# Editing a nanobody against an Amycolatopsis SRPBCC protein

A tyrosine on one of the target's helices meets aromatic rings from each of the starting nanobody's binding loops, CDR1, CDR2 and CDR3. The target is an SRPBCC domain-containing protein from Amycolatopsis, and the site spreads from this helical surface onto neighbouring loops. Every structure and binding effect described here is computed, and none is measured.

Target sequence: MPYPPERLWAFLVSKEGAEIWLGPGAELPRERGAVYETANGTTGEIRSFHEGDRIRLTWRPKDWDHDSTMQVTVSGTGQKSTLRFHQEWLSGPEERAGQRAYWKDVTERVVAALAER

Starting nanobody (VHH, 125 residues): QVQLVESGGGSVQAGGSLRLSCAASGYTSRIFIMGWFRQAPGKEREGVAALFTFSGYTYYADSVKGRFTVSLDNAKNTVYLQMNSLKPEDTALYYCAAALYYAASLLSPEQYDYWGQGTQVTVSA

The predicted pose of the binder on its target:
């Protein structure tokens, strides 16, 4: 992304940014063990929070019968950054492919929102 | 409140093609995901394809990959399912579906909040 990693991070942890990747009405907790729920029923718990670097959390959309673990990482230097979503504990190849499409869509929404600023 | 109306169903011989249309009306700007489902007599409804309306990213069931293509015309609020190389096994009532949020697996009926009435596709040997 053509943005400093600090700018990308600040957006991701903001209310507007969290609503893009976690879901509507989301407020991202910063404390280990804190829970969240979105207006569309996604739930989870913060596992680790490394300011400016990465967040690890559980992520369970409504009607799933299992949790997943998701890690969001921001890296880069100068005027360039990389946003990475890494997800574990998915139920099989079909769910993994669907989640890959979802996180690609989320990434494009983040890019579009940053371009408007 | 979203309404979905499918069209384009019909009868075709094996190896033929059909294009289904799904016209959306109401709060269409808030649709996040569009899906296509089908149900053959005596079988469960199964997911066929999904499309994210913002990015255009698509996902397909293994049984239709390479034969079916889902697409979106934003100007018409219409989603299409291009079905090529049709087989008798593709015979089913085809449904369009829409979701305002990502909440379940893409090919799961629980993901979708709004449904059309269905359009029949019949593929003869």
């Amino acid at each position: 992304m053509p943005y400093p990693p600090e700018r990308l991070w600040a957006f991701l942890v903001s209310k507007e940014g969290a609503e893009i990747w976690l879901g509507p009405g989301a407020e991202l907790p910063r404390e280990r063990g804190a829970v969240y729920e979105t207006a569309n029923g996604t739930t989870g718990e913060i596992r680790s929070f490394h300011e400016g670097d990465r967040i690890r959390l559980t992520w369970r959309p409504k009607d799933w019968d299992h949790d997943s673990t998701m890690q969001v990482t921001v890296s880069g230097t100068g005027q360039k950054s990389t946003l990475r979503f890494h997800q574990e504990w998915l139920s099989g190849p079909e769910e993994r492919a669907g989640q890959r499409a979802y996180w690609k869509d989320v990434t494009e929404r983040v890019v579009a929102a940053l371009a408007e600023r | 409140q979203v309404q979905l109306v499918e069209s384009g169903g019909g009868s075709v011989q094996a190896g033929g093609s059909l294009r289904l249309s799904c016209a959306a009306s109401g709060y269409t700007s808030r649709i996040f995901i569009m899906g296509w489902f089908r149900q053959a007599p005596g079988k469960e409804r199964e997911g066929v394809a999904a499309l994210f309306t913002f990015s255009g990213y698509t996902y397909y069931a293994d049984s239709v990959k390479g034969r079916f293509t889902v697409s979106l015309d934003n100007a018409k609020n219409t989603v299409y399912l291009q079905m090529n190389s049709l087989k008798p096994e593709d015979t089913a009532l085809y449904y369009c579906a829409a979701a305002l949020y990502y909440a379940a697996s893409l090919l799961s009926p629980e993901q979708y909040d709004y449904w059309g009435q269905g359009t029949q596709v019949t593929v003869s040997a």

Residues are numbered sequentially along each chain, not by an antibody scheme. Each step makes one edit to the parent sequence, meaning the best design so far.

## Step 1: A104G

Problem: Binder Ala104, in CDR3, rests against target Asp63. Does A104G reduce the binder's predicted affinity for the target?

Solution: No, predicted affinity increases, and A104G is carried forward. Gly104 makes a backbone hydrogen bond to target Trp64, while binder Ala103 loses its backbone bond with target Lys62. Glycine has no side chain and allows unusual backbone angles, which may let CDR3 settle better against this target loop.

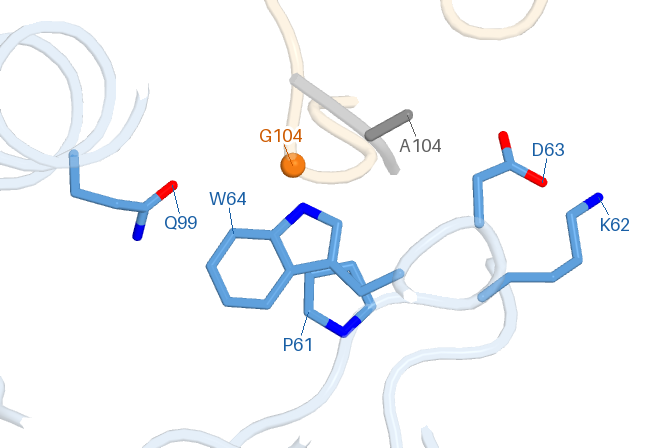
A104G, with the old side chain in gray, the new residue in orange and target Pro61, Lys62, Asp63, Trp64 and Gln99 in blue. In every panel, a dashed line is a polar contact in that particular model; some don't hold up in repeat predictions, and the text doesn't count them.

## Step 2: F54W

Problem: Binder Phe54, in CDR2, lies against target Glu108, Arg109 and Ala112. Is F54W predicted to be deleterious to binding?

Solution: Yes, it is computed to be deleterious, so Phe54 stays. Tryptophan touches the same residues, and the contacts do not explain the drop. Its larger ring may simply fit this helical patch less comfortably.

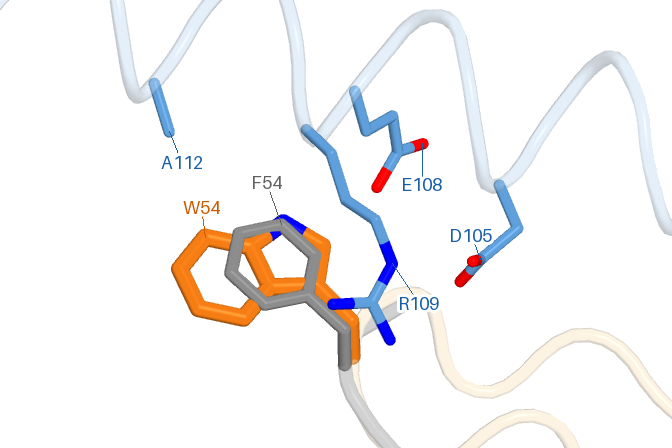
F54W beside target Asp105, Glu108, Arg109 and Ala112.

## Step 3: G104W

Problem: Binder Gly104 hydrogen-bonds through its backbone to target Trp64. In terms of predicted binding, is G104W an improvement or a regression over the parent sequence?

Solution: A large predicted regression, and Gly104 is kept. Tryptophan contacts target Lys62 and Asp63, and binder Tyr59 gains contact with target Gly98, but the bond to Trp64 disappears. Bulk here probably prevents the close backbone approach that glycine permits.

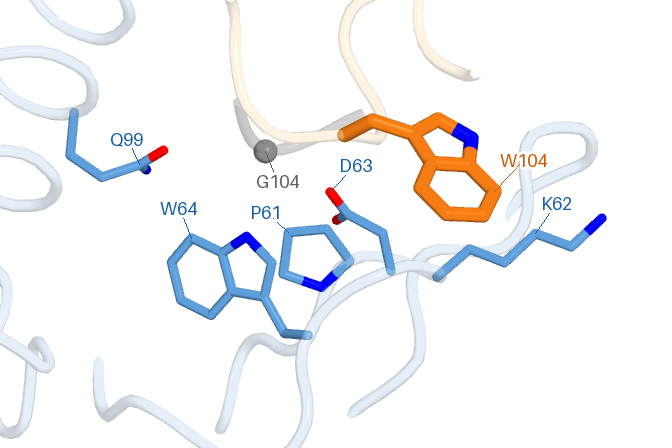
G104W near target Lys62, Asp63 and Trp64.

## Step 4: A103Y

Problem: Binder Ala103, in CDR3, only grazes target Asn40, Pro61 and Trp64. Does A103Y weaken the modelled interaction?

Solution: No, the modelled interaction tightens greatly, and A103Y joins A104G in the parent sequence. Tyr103 lies against target Asn40, Lys62 and Asp63, and its backbone hydrogen-bonds to that of Asp63. The ring likely fills space between target loops that alanine's methyl group cannot span.

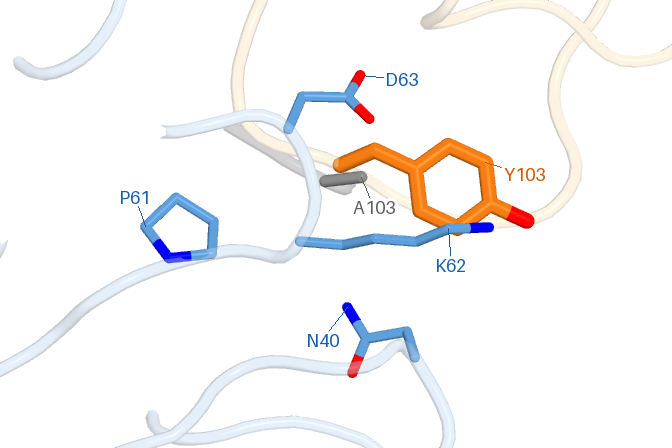
A103Y with target Asn40, Pro61, Lys62 and Asp63.

## Step 5: L106Y

Problem: Binder Leu106, in CDR3, sits against target Gly98. True or false: L106Y would cost the binder some of its predicted binding.

Solution: True, predicted binding falls, and Leu106 remains. Tyrosine still touches Gly98 and adds a hydrogen bond to its backbone. However, binder Tyr59 loses its close fit with target Ala97, as does binder Tyr102 with target Gln99. Making room for the ring seems to cost more than the new bond returns.

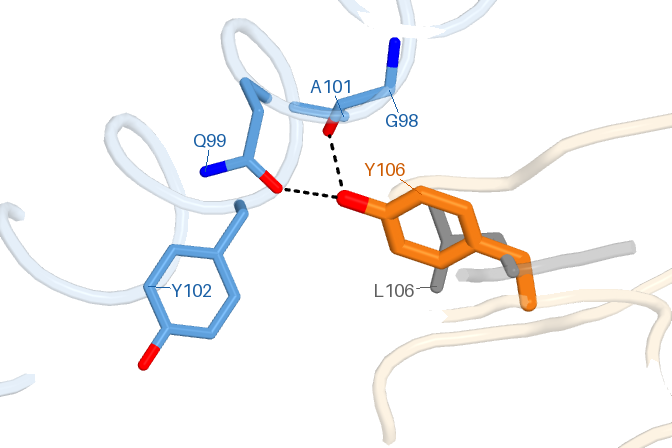
L106Y beside target Gly98, Gln99, Ala101 and Tyr102.

## Step 6: F54D

Problem: The ring of binder Phe54 covers target Glu108, Arg109 and Ala112. Does F54D reduce predicted affinity?

Solution: Yes, predicted affinity decreases, and the edit is dropped. Aspartate touches only Arg109. Binder Phe32 also parts from target Tyr102, and binder Ser55 loses its backbone bond to target Asp105. An acid might seem a natural partner for arginine, but it covers less surface than the ring and may be repelled by Glu108.

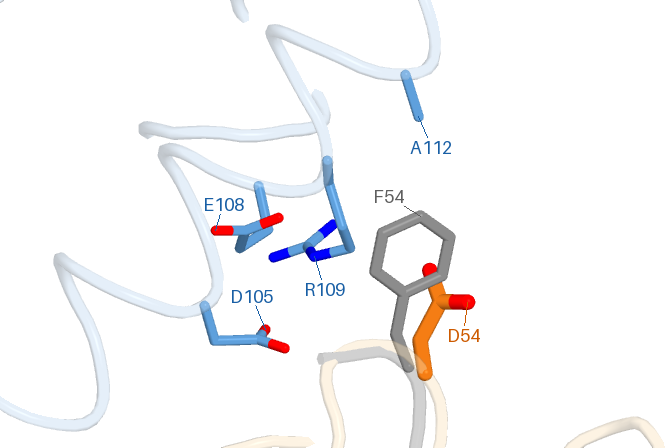
F54D with target Asp105, Glu108, Arg109 and Ala112.

## Step 7: E110I

Problem: Binder Glu110, in CDR3, makes only glancing contact with target Asp63. Is E110I expected to be deleterious to binding?

Solution: No, it is predicted to be neutral, and the parent sequence is unchanged. Isoleucine makes fuller contact with Asp63 and removes a negative charge near it. The position may be too peripheral for either change to matter much.

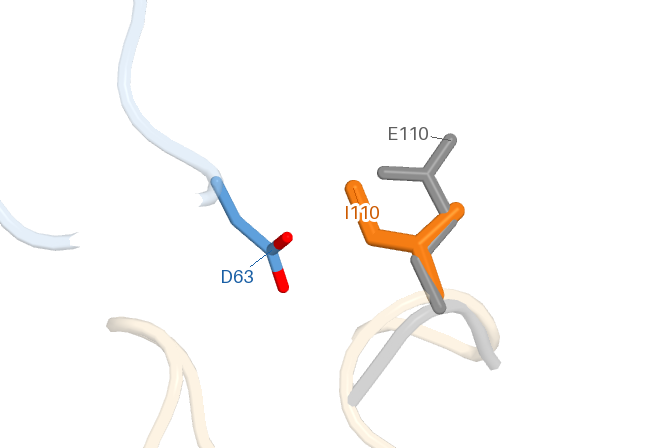
E110I next to target Asp63.

## Step 8: Y101W

Problem: Binder Tyr101, in CDR3, leans on target Pro24 and Asn40. For computed binding, is Y101W an improvement or a regression over the parent sequence?

Solution: Neither; it is predicted to perform on par, so Tyr101 stays. Tryptophan meets the same loop residues, and binder Tyr59 gains contact with target Gly98. Either aromatic ring apparently covers this patch adequately.

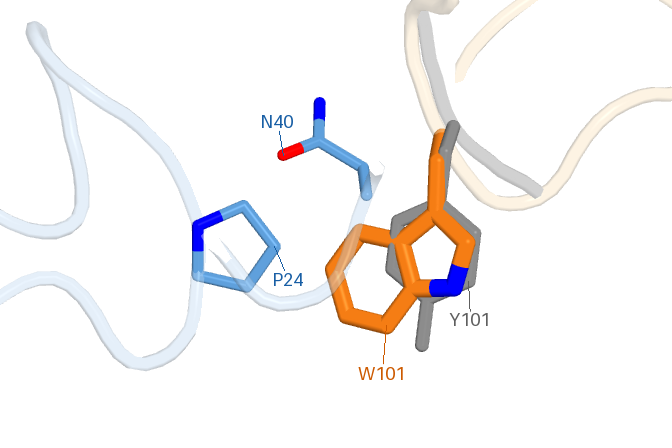
Y101W beside target Pro24 and Asn40.

## Step 9: Y103R

Problem: Binder Tyr103 contacts target Asn40, Lys62 and Asp63, sharing a backbone hydrogen bond with the last. Does Y103R weaken the predicted interaction?

Solution: Yes, the predicted interaction weakens, and Tyr103 is retained. Arginine merely brushes target Pro61, Asp63 and Trp64, and the backbone bond is gone. Although its charge complements Asp63, its flexible chain seems a poor substitute for a broad, rigid ring.

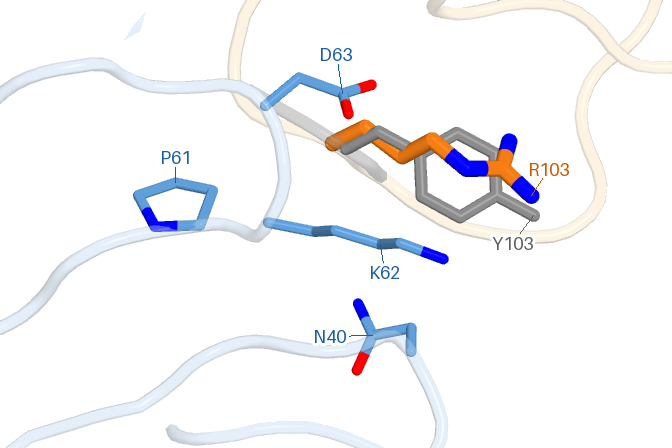
Y103R near target Asn40, Pro61, Lys62 and Asp63.

## Step 10: F32Y

Problem: Binder Phe32, in CDR1, touches target Tyr102 and Arg109. True or false: F32Y would cost the binder some computed binding.

Solution: False; computed binding is retained, but with no clear gain the edit is not adopted. Tyrosine keeps those contacts, reaches target Asp105, and hydrogen-bonds to both Asp105 and Arg109. Polar groups give up bonds with water to pair at an interface, which may cancel the benefit.

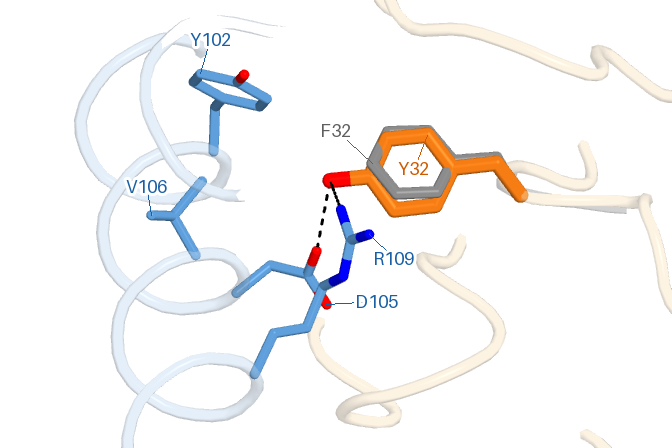
F32Y with target Tyr102, Asp105, Val106 and Arg109.

## Step 11: F52M

Problem: Binder Phe52, in CDR2, nestles against target Ala101, Tyr102 and Asp105. Does F52M reduce the expected affinity?

Solution: Yes, affinity is expected to decrease, so Phe52 stays. Methionine reaches the same residues, but binder Tyr57 trades its contacts with target Asp105 and Glu108, including a hydrogen bond to Glu108, for contact with Ala101. The Phe52 ring may therefore help hold its neighbour in place.

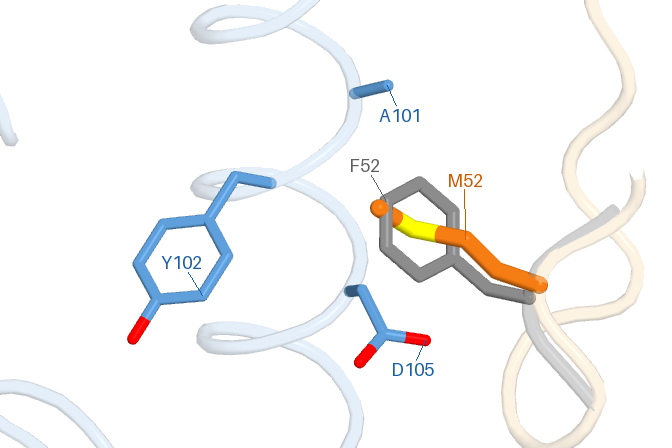
F52M beside target Ala101, Tyr102 and Asp105.

## Step 12: S55N

Problem: Binder Ser55, in CDR2, hydrogen-bonds to target Asp105 through both backbone and side chain, and also touches target Glu108. Is S55N deleterious to predicted binding?

Solution: Yes, it is predicted to be strongly deleterious, and Ser55 is kept. The variant cannot be placed reliably on the target, so its contacts are unknown. Plausibly, the longer asparagine cannot reproduce serine's compact hold on the Asp105 carboxylate.

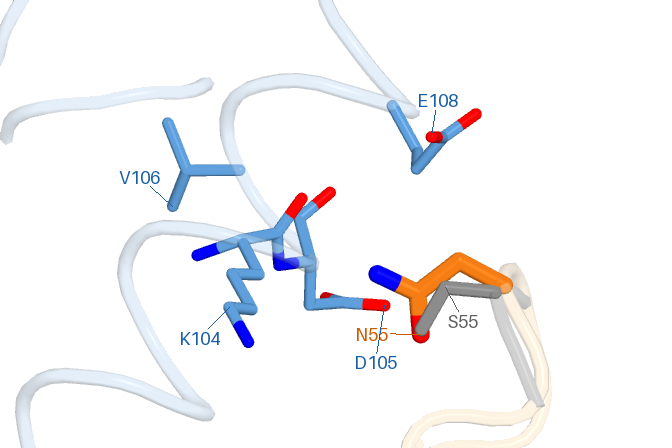
S55N, with the variant laid onto the parent sequence's pose, near target Lys104, Asp105, Val106 and Glu108.

## Step 13: S105R

Problem: Binder Ser105, in CDR3, scarcely reaches target Trp64. In modelled binding, is S105R an improvement or a regression over the parent sequence?

Solution: Neither; modelled binding is about level, and the edit is left behind. Arginine lies against Trp64, but binder Tyr103 loses its backbone bond with target Asp63. The gain and the loss may offset each other.

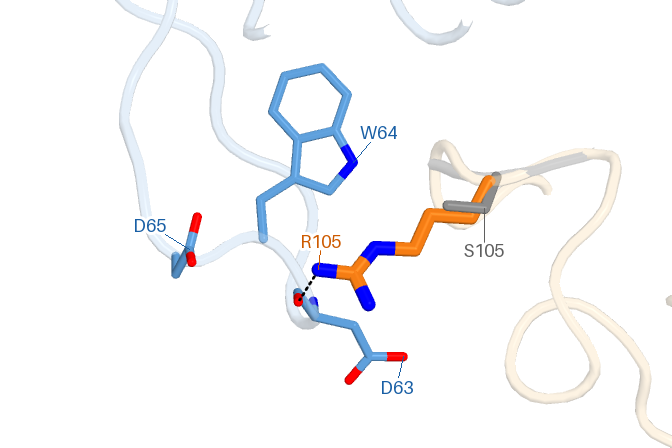
S105R with target Asp63, Trp64 and Asp65.

## Step 14: Y59M

Problem: In the parent sequence, binder Tyr59 of CDR2 rests on target Ala97. Does Y59M weaken the computed interaction?

Solution: No, the computed interaction tightens, and Y59M is carried forward with A103Y and A104G. Met59 contacts target Glu94, Ala97 and Gly98. Its flexible, nonpolar chain probably follows this stretch of helix better than a rigid ring. The gain comes even though binder Phe32 loses contact with target Tyr102 and binder Tyr57 loses its hydrogen bond to target Glu108.

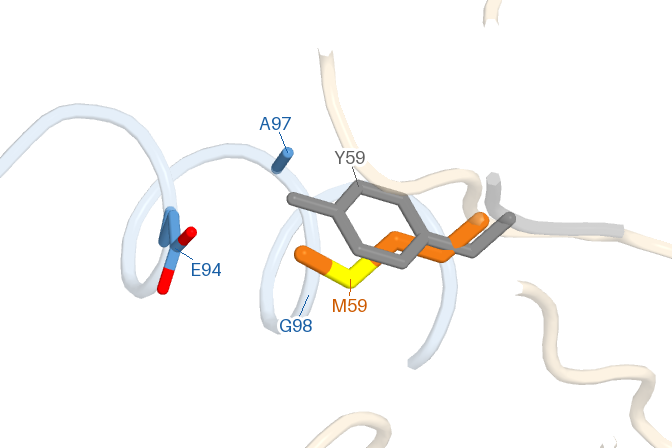
Y59M beside target Glu94, Ala97 and Gly98.

## Step 15: Y103E

Problem: Binder Tyr103 spans target Asn40, Lys62 and Asp63, bonded backbone to backbone with Asp63. True or false: Y103E would cost the binder some predicted binding.

Solution: True, some predicted binding is lost, and Tyr103 stays. Glutamate forms a salt bridge with Lys62 but sits close to the like charge of Asp63. Binder Tyr57 regains its bond to target Glu108, yet binder Met59 and Leu106 part from target Gly98, and binder Tyr102 from target Trp59. With opposite charges adjacent on the target loop, an uncharged ring seems to suit it better than either an acid or a base.

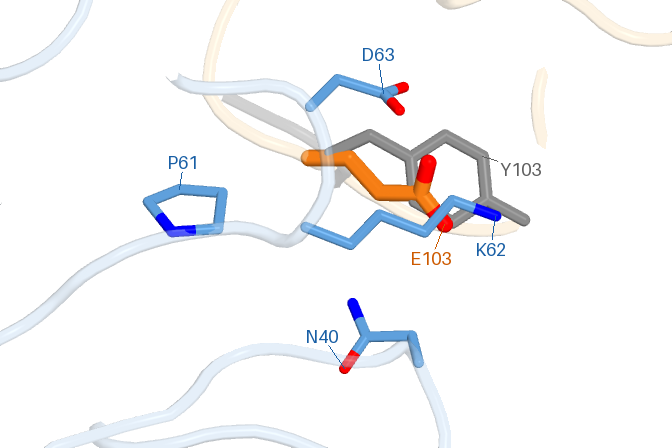
Y103E near target Asn40, Pro61, Lys62 and Asp63.

## Step 16: Y102S

Problem: Binder Tyr102, in CDR3, sits among target Trp59, Gln99 and Tyr102, hydrogen-bonding to Gln99 and, through its backbone, to target Asn40. Does Y102S reduce predicted affinity?

Solution: Yes, predicted affinity decreases sharply, and the edit is discarded. Serine keeps only a faint contact with target Tyr102, and the binder shifts position. Binder Phe32 now meets target Tyr102, while binder Tyr103 reaches target Trp59 and Pro61 but loses its backbone bond with Asp63. Binder Ser55 and Met59 lose touch with target Glu108 and Glu94, respectively. Such widespread change suggests that the binder's Tyr102 ring anchors the whole arrangement.

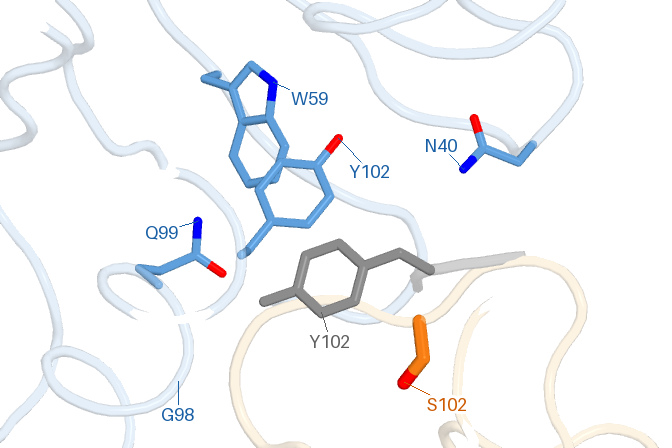
Y102S with target Asn40, Trp59, Gly98, Gln99 and Tyr102.

## What this target wants from a binder

The best design carries Y59M, A103Y and A104G. It is predicted to bind far better than the starting nanobody, and its interface is modelled with confidence.

Final sequence: QVQLVESGGGSVQAGGSLRLSCAASGYTSRIFIMGWFRQAPGKEREGVAALFTFSGYTMYADSVKGRFTVSLDNAKNTVYLQMNSLKPEDTALYYCAAALYYYGSLLSPEQYDYWGQGTQVTVSA

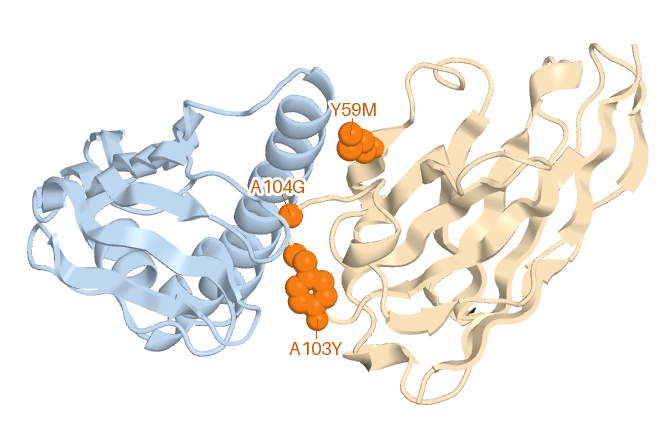
The whole final complex, with the target in pale blue, the binder in pale orange and the side chains that differ from the start as orange spheres.

In CDR3, the predictions favor a run of aromatic residues followed by glycine. Binder Tyr102 appears to be the anchor against target Trp59, Gln99 and Tyr102, while binder Tyr103 covers target Asn40, Lys62 and Asp63. Binder Gly104 brings the backbone up to target Trp64, and binder position 101 accepts tyrosine or tryptophan.

Along the helical surface, the predictions favor a small hydrogen-bonding serine at binder position 55, facing target Asp105, with phenylalanines at binder positions 52 and 54. Around target Gly98, they prefer the nonpolar chains of binder Met59 and Leu106 to tyrosine.

The predictions argue against shrinking binder Tyr102, placing a charge at binder position 103, or adding bulk at binder positions 54, 55, 104 and 106. They also disfavor methionine at binder position 52 and aspartate at 54. Extra contacts at binder positions 32, 105 and 110 bring no clear predicted gain, so a new contact is best judged together with whatever it displaces.